# An antibody Fv against a sigma-70 region 4 protein

The target was an RNA polymerase sigma-70 region 4 domain-containing protein from Alicyclobacillaceae, possibly represented by just one domain.

Target sequence: MKLAKEKRREIVRALKLYRLYVQAGVHPGYEPRITPAYSLAPSGETNVVQDSTGDTAQRNTDGERERREHVERVHRALEALKPMERRIIECAYFRDMTTIEICEELAICERTAHRTKATALVKLAIVFGLLTPEEEREAAEVL

Starting antibody Fv: VH: EVTLKESGPALVKPTQTLTLTCTFSGFSLSAFLTGLGWIRQPPGKALEWLANINWKDSKDYNPSLKNRLTISKDTSKNQVVLTMTNMDPVDTATYYCARPDALNAFVWGQGTMVTVSS VL: DIQMTQSPSSLSASVGDRVTITCLASEDSIMTPAWYQQKPGKAPKLLIYATYYLESGVPSRFSGSGSGTDYTLTISSLQPEDFATYYCQQRLGGLFTFGGGTKVEIK

Residues are numbered sequentially along each chain, not by an antibody scheme. All structures and changes in binding came from a predictive model, not from laboratory measurement.

The largely helical site combined hydrophobic residues, including Ile126, Val127, Phe128 and Pro133, with charged ones, including Glu10, Arg73, Arg76, Glu136 and Arg137. Each variant was built from, and compared with, the best design so far, initially the starting Fv.

## Variant 1

For this binder, heavy-chain Leu103Val with light-chain Tyr53Phe/Leu95Asp was predicted to hinder binding severely. The original residues had rested against target Arg76, Arg33 and Pro133, respectively. Placing aspartate against a nonpolar proline may have been costly, but no reliable complex emerged to support that explanation. The starting design was retained.

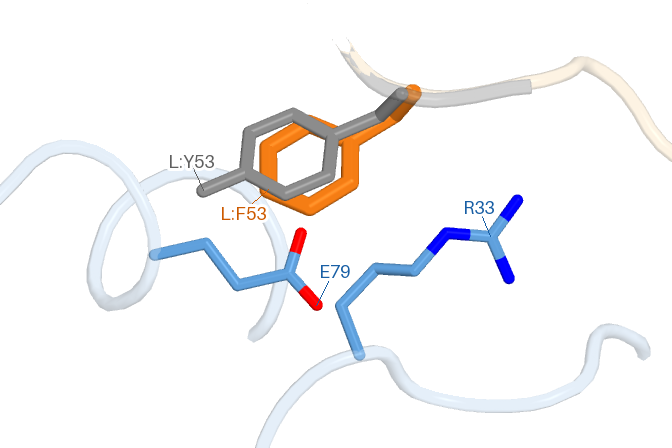
Light-chain Tyr53Phe is overlaid on the earlier pose near target Arg33 and Glu79, with the old side chain gray, the new one orange and target residues blue. Each close-up shows one of several predicted models, with close polar atoms joined by dashes; some don't hold up in repeat predictions, and the text doesn't count them.

## Variant 2

For light-chain Arg91Gly/Gly93Val, the model expected binding to fall sharply. In CDR-L3, Arg91 had formed a salt bridge with target Glu136 and a hydrogen bond to the backbone of target Ile126, while the Gly93 backbone also bonded to Glu136. Glycine cannot replace arginine's charge or reach, a plausible cause, although the variant could not be placed reliably. It was discarded.

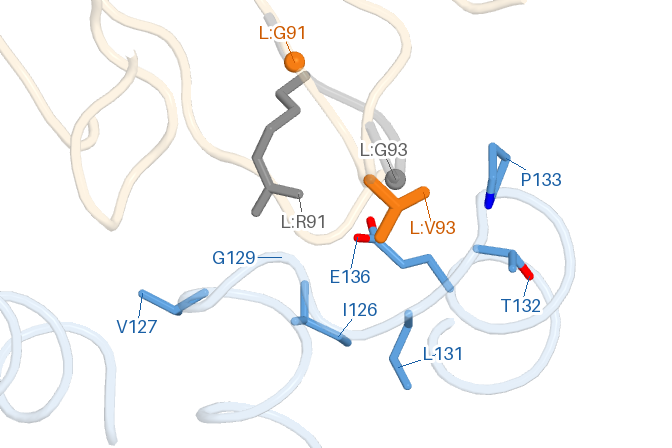
Light-chain Arg91Gly/Gly93Val is overlaid on the earlier pose near target Ile126, Pro133 and Glu136.

## Variant 3

The variant combining heavy-chain Asp101Glu and light-chain Tyr53Asn showed better predicted binding. Asp101 in CDR-H3 had paired with target Arg76, and Tyr53 in CDR-L2 had lain against target Arg33, yet neither replacement kept a persistent contact. The heavy-chain Gly26 backbone gained a hydrogen bond to target Arg65, but the contacts did not clearly explain the improvement. This became the best design so far.

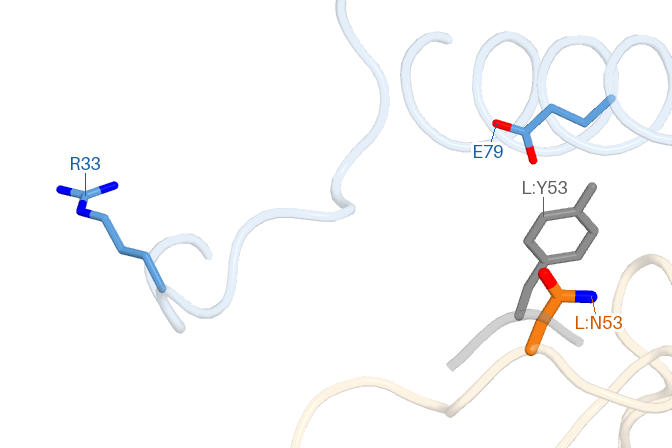
Light-chain Tyr53Asn is shown with target Arg33 and Glu79.

## Variant 4

Heavy-chain Asp60Phe with light-chain Ile30Asn was predicted to hinder binding. Position 60 made no lasting contact in either form. In CDR-L1, Ile30 had touched target Ile126 and Leu143, whereas asparagine kept only Leu143. Poorer hydrophobic coverage, along with loss of the heavy-chain Gly26 hydrogen bond, may have outweighed new contacts with target Glu79 and Ala80. Neither mutation was kept.

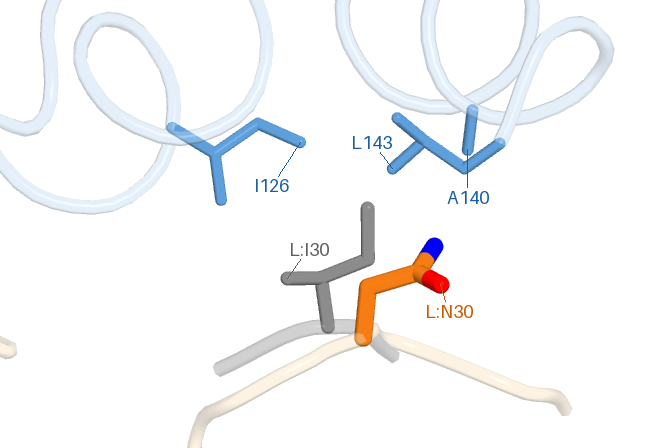
Light-chain Ile30Asn is shown with target Ile126, Ala140 and Leu143.

## Variant 5

For heavy-chain Gly26Ser/Leu103Val, the model expected binding to hold. Ser26 in CDR-H1 traded the hydrogen bond to target Arg65 for packing, while the shorter Val103 kept target Arg76 but lost Val127. This tolerance suggested that the light-chain mutations had mattered more in variant 1, though the backgrounds differed. The best design so far stood.

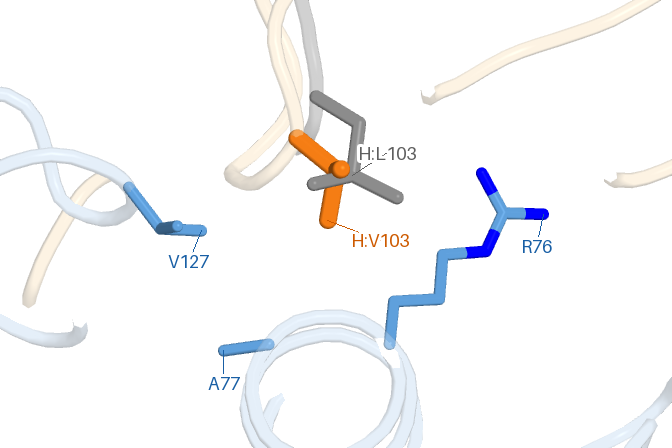
Heavy-chain Leu103Val is shown with target Arg76, Ala77 and Val127.

## Variant 6

The light-chain Ser29Arg/Gly93Ile variant showed much poorer predicted binding. Ser29 had grazed target Glu136, and arginine now met Ala140. Ile93 kept the backbone bond to target Glu136 and added packing against Pro133 and Arg137. However, light-chain Glu27 lost its salt bridge to target Arg137, and light-chain Met31 lost target Val127. The added bulk may have displaced useful neighbours, and the variant was dropped.

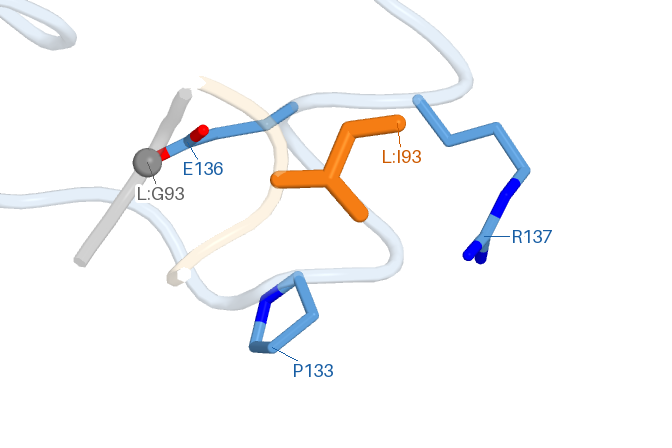
Light-chain Gly93Ile is shown with target Pro133, Glu136 and Arg137, the old binder overlaid on the new pose.

## Variant 7

For this binder, light-chain Tyr49Leu/Gly94Glu was predicted to hinder binding greatly. Framework Tyr49 had both packed against and hydrogen-bonded to target Arg76, while Gly94 had only brushed target Leu131. Leucine lacks tyrosine's hydroxyl, and glutamate added negative charge to a loop facing target Glu136. Without a dependable pose, either explanation remained conjecture. Neither mutation was kept.

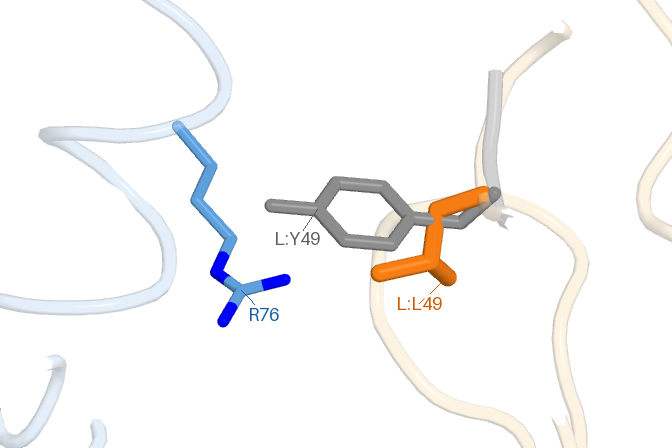
Light-chain Tyr49Leu is overlaid on the earlier pose beside target Arg76.

## Variant 8

For heavy-chain Leu33Gly with light-chain Arg91Gly/Gly93Val, the model expected binding to fall. Position 33 in CDR-H1 gave up most of its packing against target Arg73 and Phe128, and position 91 lost both polar interactions, although Val93 still bonded to target Glu136. The Fv shifted, gaining hydrogen bonds to target Arg73 and Gly129 but losing salt bridges to Glu69 and Arg137. The exchange appeared unfavorable, and the variant was set aside.

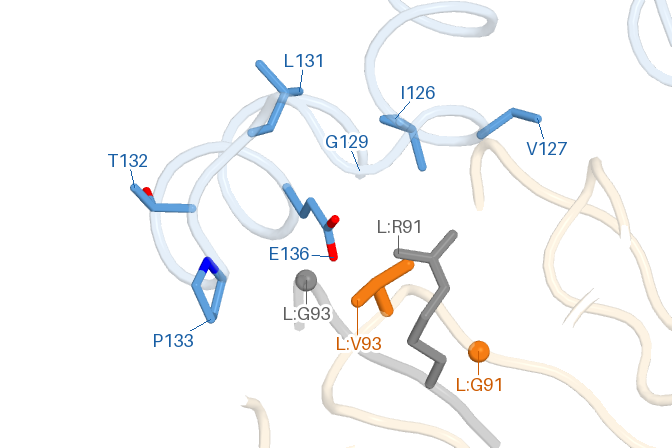
Light-chain Arg91Gly/Gly93Val is shown with target Ile126, Pro133 and Glu136.

## Variant 9

The light-chain Glu27Arg/Arg91Ser variant showed far poorer predicted binding. The original residues had formed salt bridges with target Arg137 and Glu136, respectively. Removing both complementary charges, and setting arginine opposite arginine, probably spoiled recognition of this pair, though no trustworthy pose was obtained. The variant was discarded.

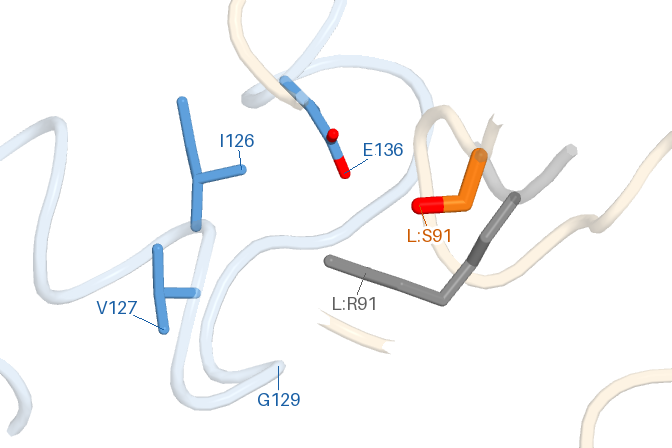
Light-chain Arg91Ser is shown with target Ile126, Val127, Gly129 and Glu136.

## Variant 10

Heavy-chain Leu33Tyr with light-chain Ser56Thr was predicted to hinder binding. Tyr33 kept leucine's contact with target Phe128 but lost Arg73, while position 56 had no stable contact before or after. The larger ring may have fitted poorly, although it was not tested alone. Neither mutation was kept.

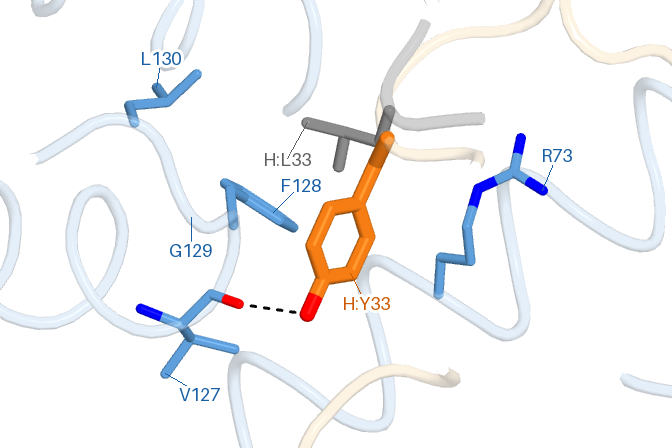
Heavy-chain Leu33Tyr is shown with target Arg73, Phe128 and Leu130.

## Variant 11

For heavy-chain Leu103Gly with light-chain Arg91Gly, the model expected binding to fall steeply. Leu103 had lain against target Arg76 and Val127, and Arg91 had engaged target Ile126 and Glu136. Stripping both side chains probably removed support from both CDR3 loops and made them more flexible. No reliable complex resulted, and the variant was dropped.

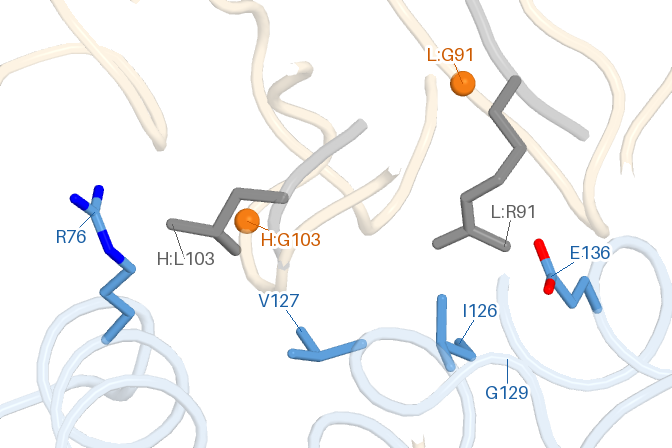
Heavy-chain Leu103Gly and light-chain Arg91Gly are shown with target Arg76, Ile126, Val127 and Glu136.

## Variant 12

The variant combining heavy-chain Leu33Ala/Ser58Asn and light-chain Ile30Leu showed better predicted binding. Leu30 retained target Ile126 and Leu143 and added Ala140, extending the hydrophobic contact. Ala33 kept target Phe128 but released Arg73, while neighbouring heavy-chain Phe32 gained packing against Phe128 and a backbone hydrogen bond to Arg73. Position 58 remained without a lasting contact, and contacts with target Arg65 and Glu66 lapsed.

Alanine may have made room for Phe32 while preserving packing that glycine could not, but no mutation could be credited separately. All three were carried forward in the new best design so far.

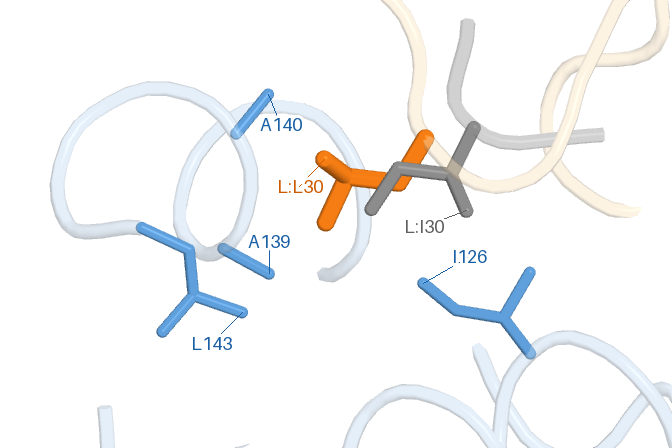
Light-chain Ile30Leu is shown with target Ile126, Ala139, Ala140 and Leu143.

## Variant 13

For this binder, light-chain Leu30Asn/Met31Asp/Gly94Arg was predicted to be binding-neutral. Asp31 surrendered methionine's contacts with target Ala80, Lys123, Ile126 and Val127. Asn30 kept only Ile126 of leucine's partners but hydrogen-bonded to target Glu136, and Arg94 reached the backbone of target Gly129 from a previously unengaged position. These hydrogen bonds may have offset the lost packing. The mutations were not adopted.

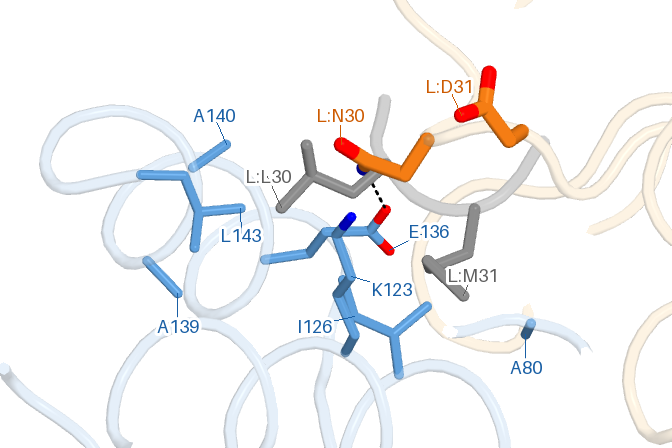
Light-chain Leu30Asn/Met31Asp is shown with target Ala80, Lys123, Ile126, Glu136 and Leu143.

## Variant 14

For heavy-chain Thr34Val with light-chain Leu92Tyr/Gly93Val, the model expected binding to fall. Position 34 still touched target Arg73. Leu92 had covered target Pro133, Glu136 and Arg137, but tyrosine merely grazed Glu136. Although Val93 picked up Pro133 and Arg137, light-chain Glu27 lost its salt bridge and light-chain Leu95 left Pro133, suggesting a disturbed CDR-L3 fit. The variant was discarded.

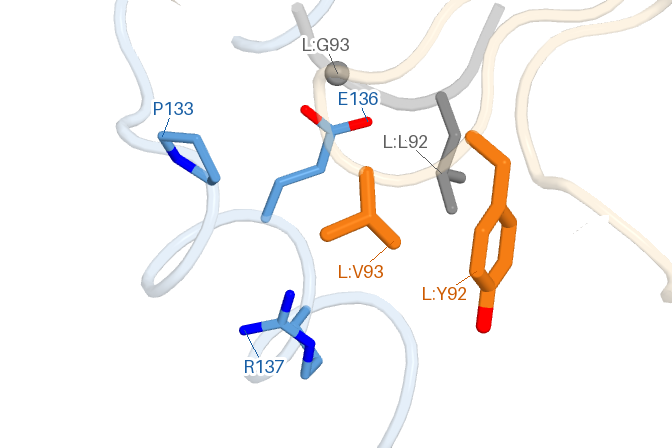
Light-chain Leu92Tyr/Gly93Val is shown with target Pro133, Glu136 and Arg137, the old binder overlaid on the new pose.

## Variant 15

The variant combining heavy-chain Thr34Gln and light-chain Asp28Tyr showed essentially unchanged predicted binding. Position 34 switched from target Arg73 to Val127, and Tyr28 reached target Ala140, where aspartate had no steady partner. The pose shifted: heavy-chain Phe32 lost contacts, while heavy-chain Ser30 and Ala31 gained others around target Glu69, Glu72 and Arg73. Gains and losses apparently balanced, and neither mutation was kept.

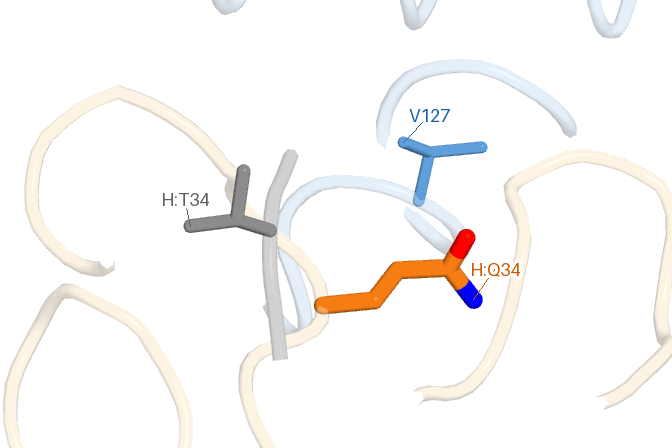
Heavy-chain Thr34Gln is shown with target Val127, the old binder overlaid on the new pose.

## What the target wants from a binder

Variant 12 was the best overall, with far better predicted binding than the start and a confidently modelled interface. It carried heavy-chain Leu33Ala/Ser58Asn/Asp101Glu and light-chain Ile30Leu/Tyr53Asn.

Final sequence: VH: EVTLKESGPALVKPTQTLTLTCTFSGFSLSAFATGLGWIRQPPGKALEWLANINWKDNKDYNPSLKNRLTISKDTSKNQVVLTMTNMDPVDTATYYCARPEALNAFVWGQGTMVTVSS VL: DIQMTQSPSSLSASVGDRVTITCLASEDSLMTPAWYQQKPGKAPKLLIYATYNLESGVPSRFSGSGSGTDYTLTISSLQPEDFATYYCQQRLGGLFTFGGGTKVEIK

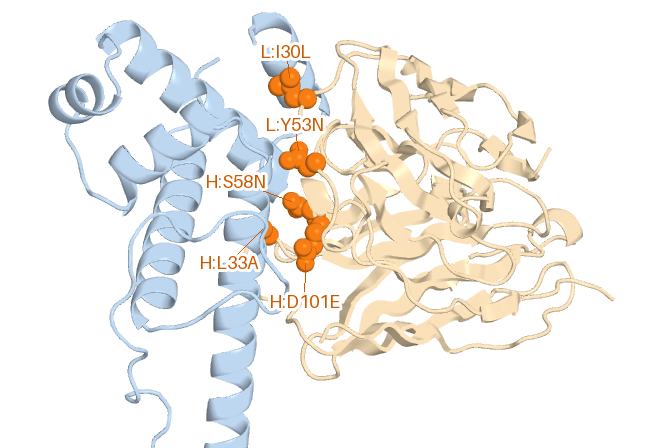
The final complex is shown with the target pale blue, the binder pale orange and side chains differing from the start as orange spheres.

The predictions favored complementary charges, most clearly light-chain Arg91 and Glu27 opposite target Glu136 and Arg137. Light-chain Glu55 and heavy-chain Lys56 also paired with target Arg76 and Glu10, but were never varied.

They also favored aliphatic side chains over the nonpolar surface: light-chain Leu30 and Met31 around target Ile126, light-chain Leu92 and Leu95 on Pro133, and heavy-chain Leu103 on Val127. Polar residues at light-chain positions 30 and 31 were nevertheless tolerated alongside new hydrogen bonds. In the heavy chain, small Ala33 and aromatic Phe32 shared target Phe128, while Trp55 covered target Leu130.

The predictions argued against replacing light-chain Arg91, enlarging light-chain Gly93, breaking the light-chain Glu27 salt bridge, or placing tyrosine or glycine at heavy-chain position 33. Every variant with one of these changes fared worse, although each also carried other mutations.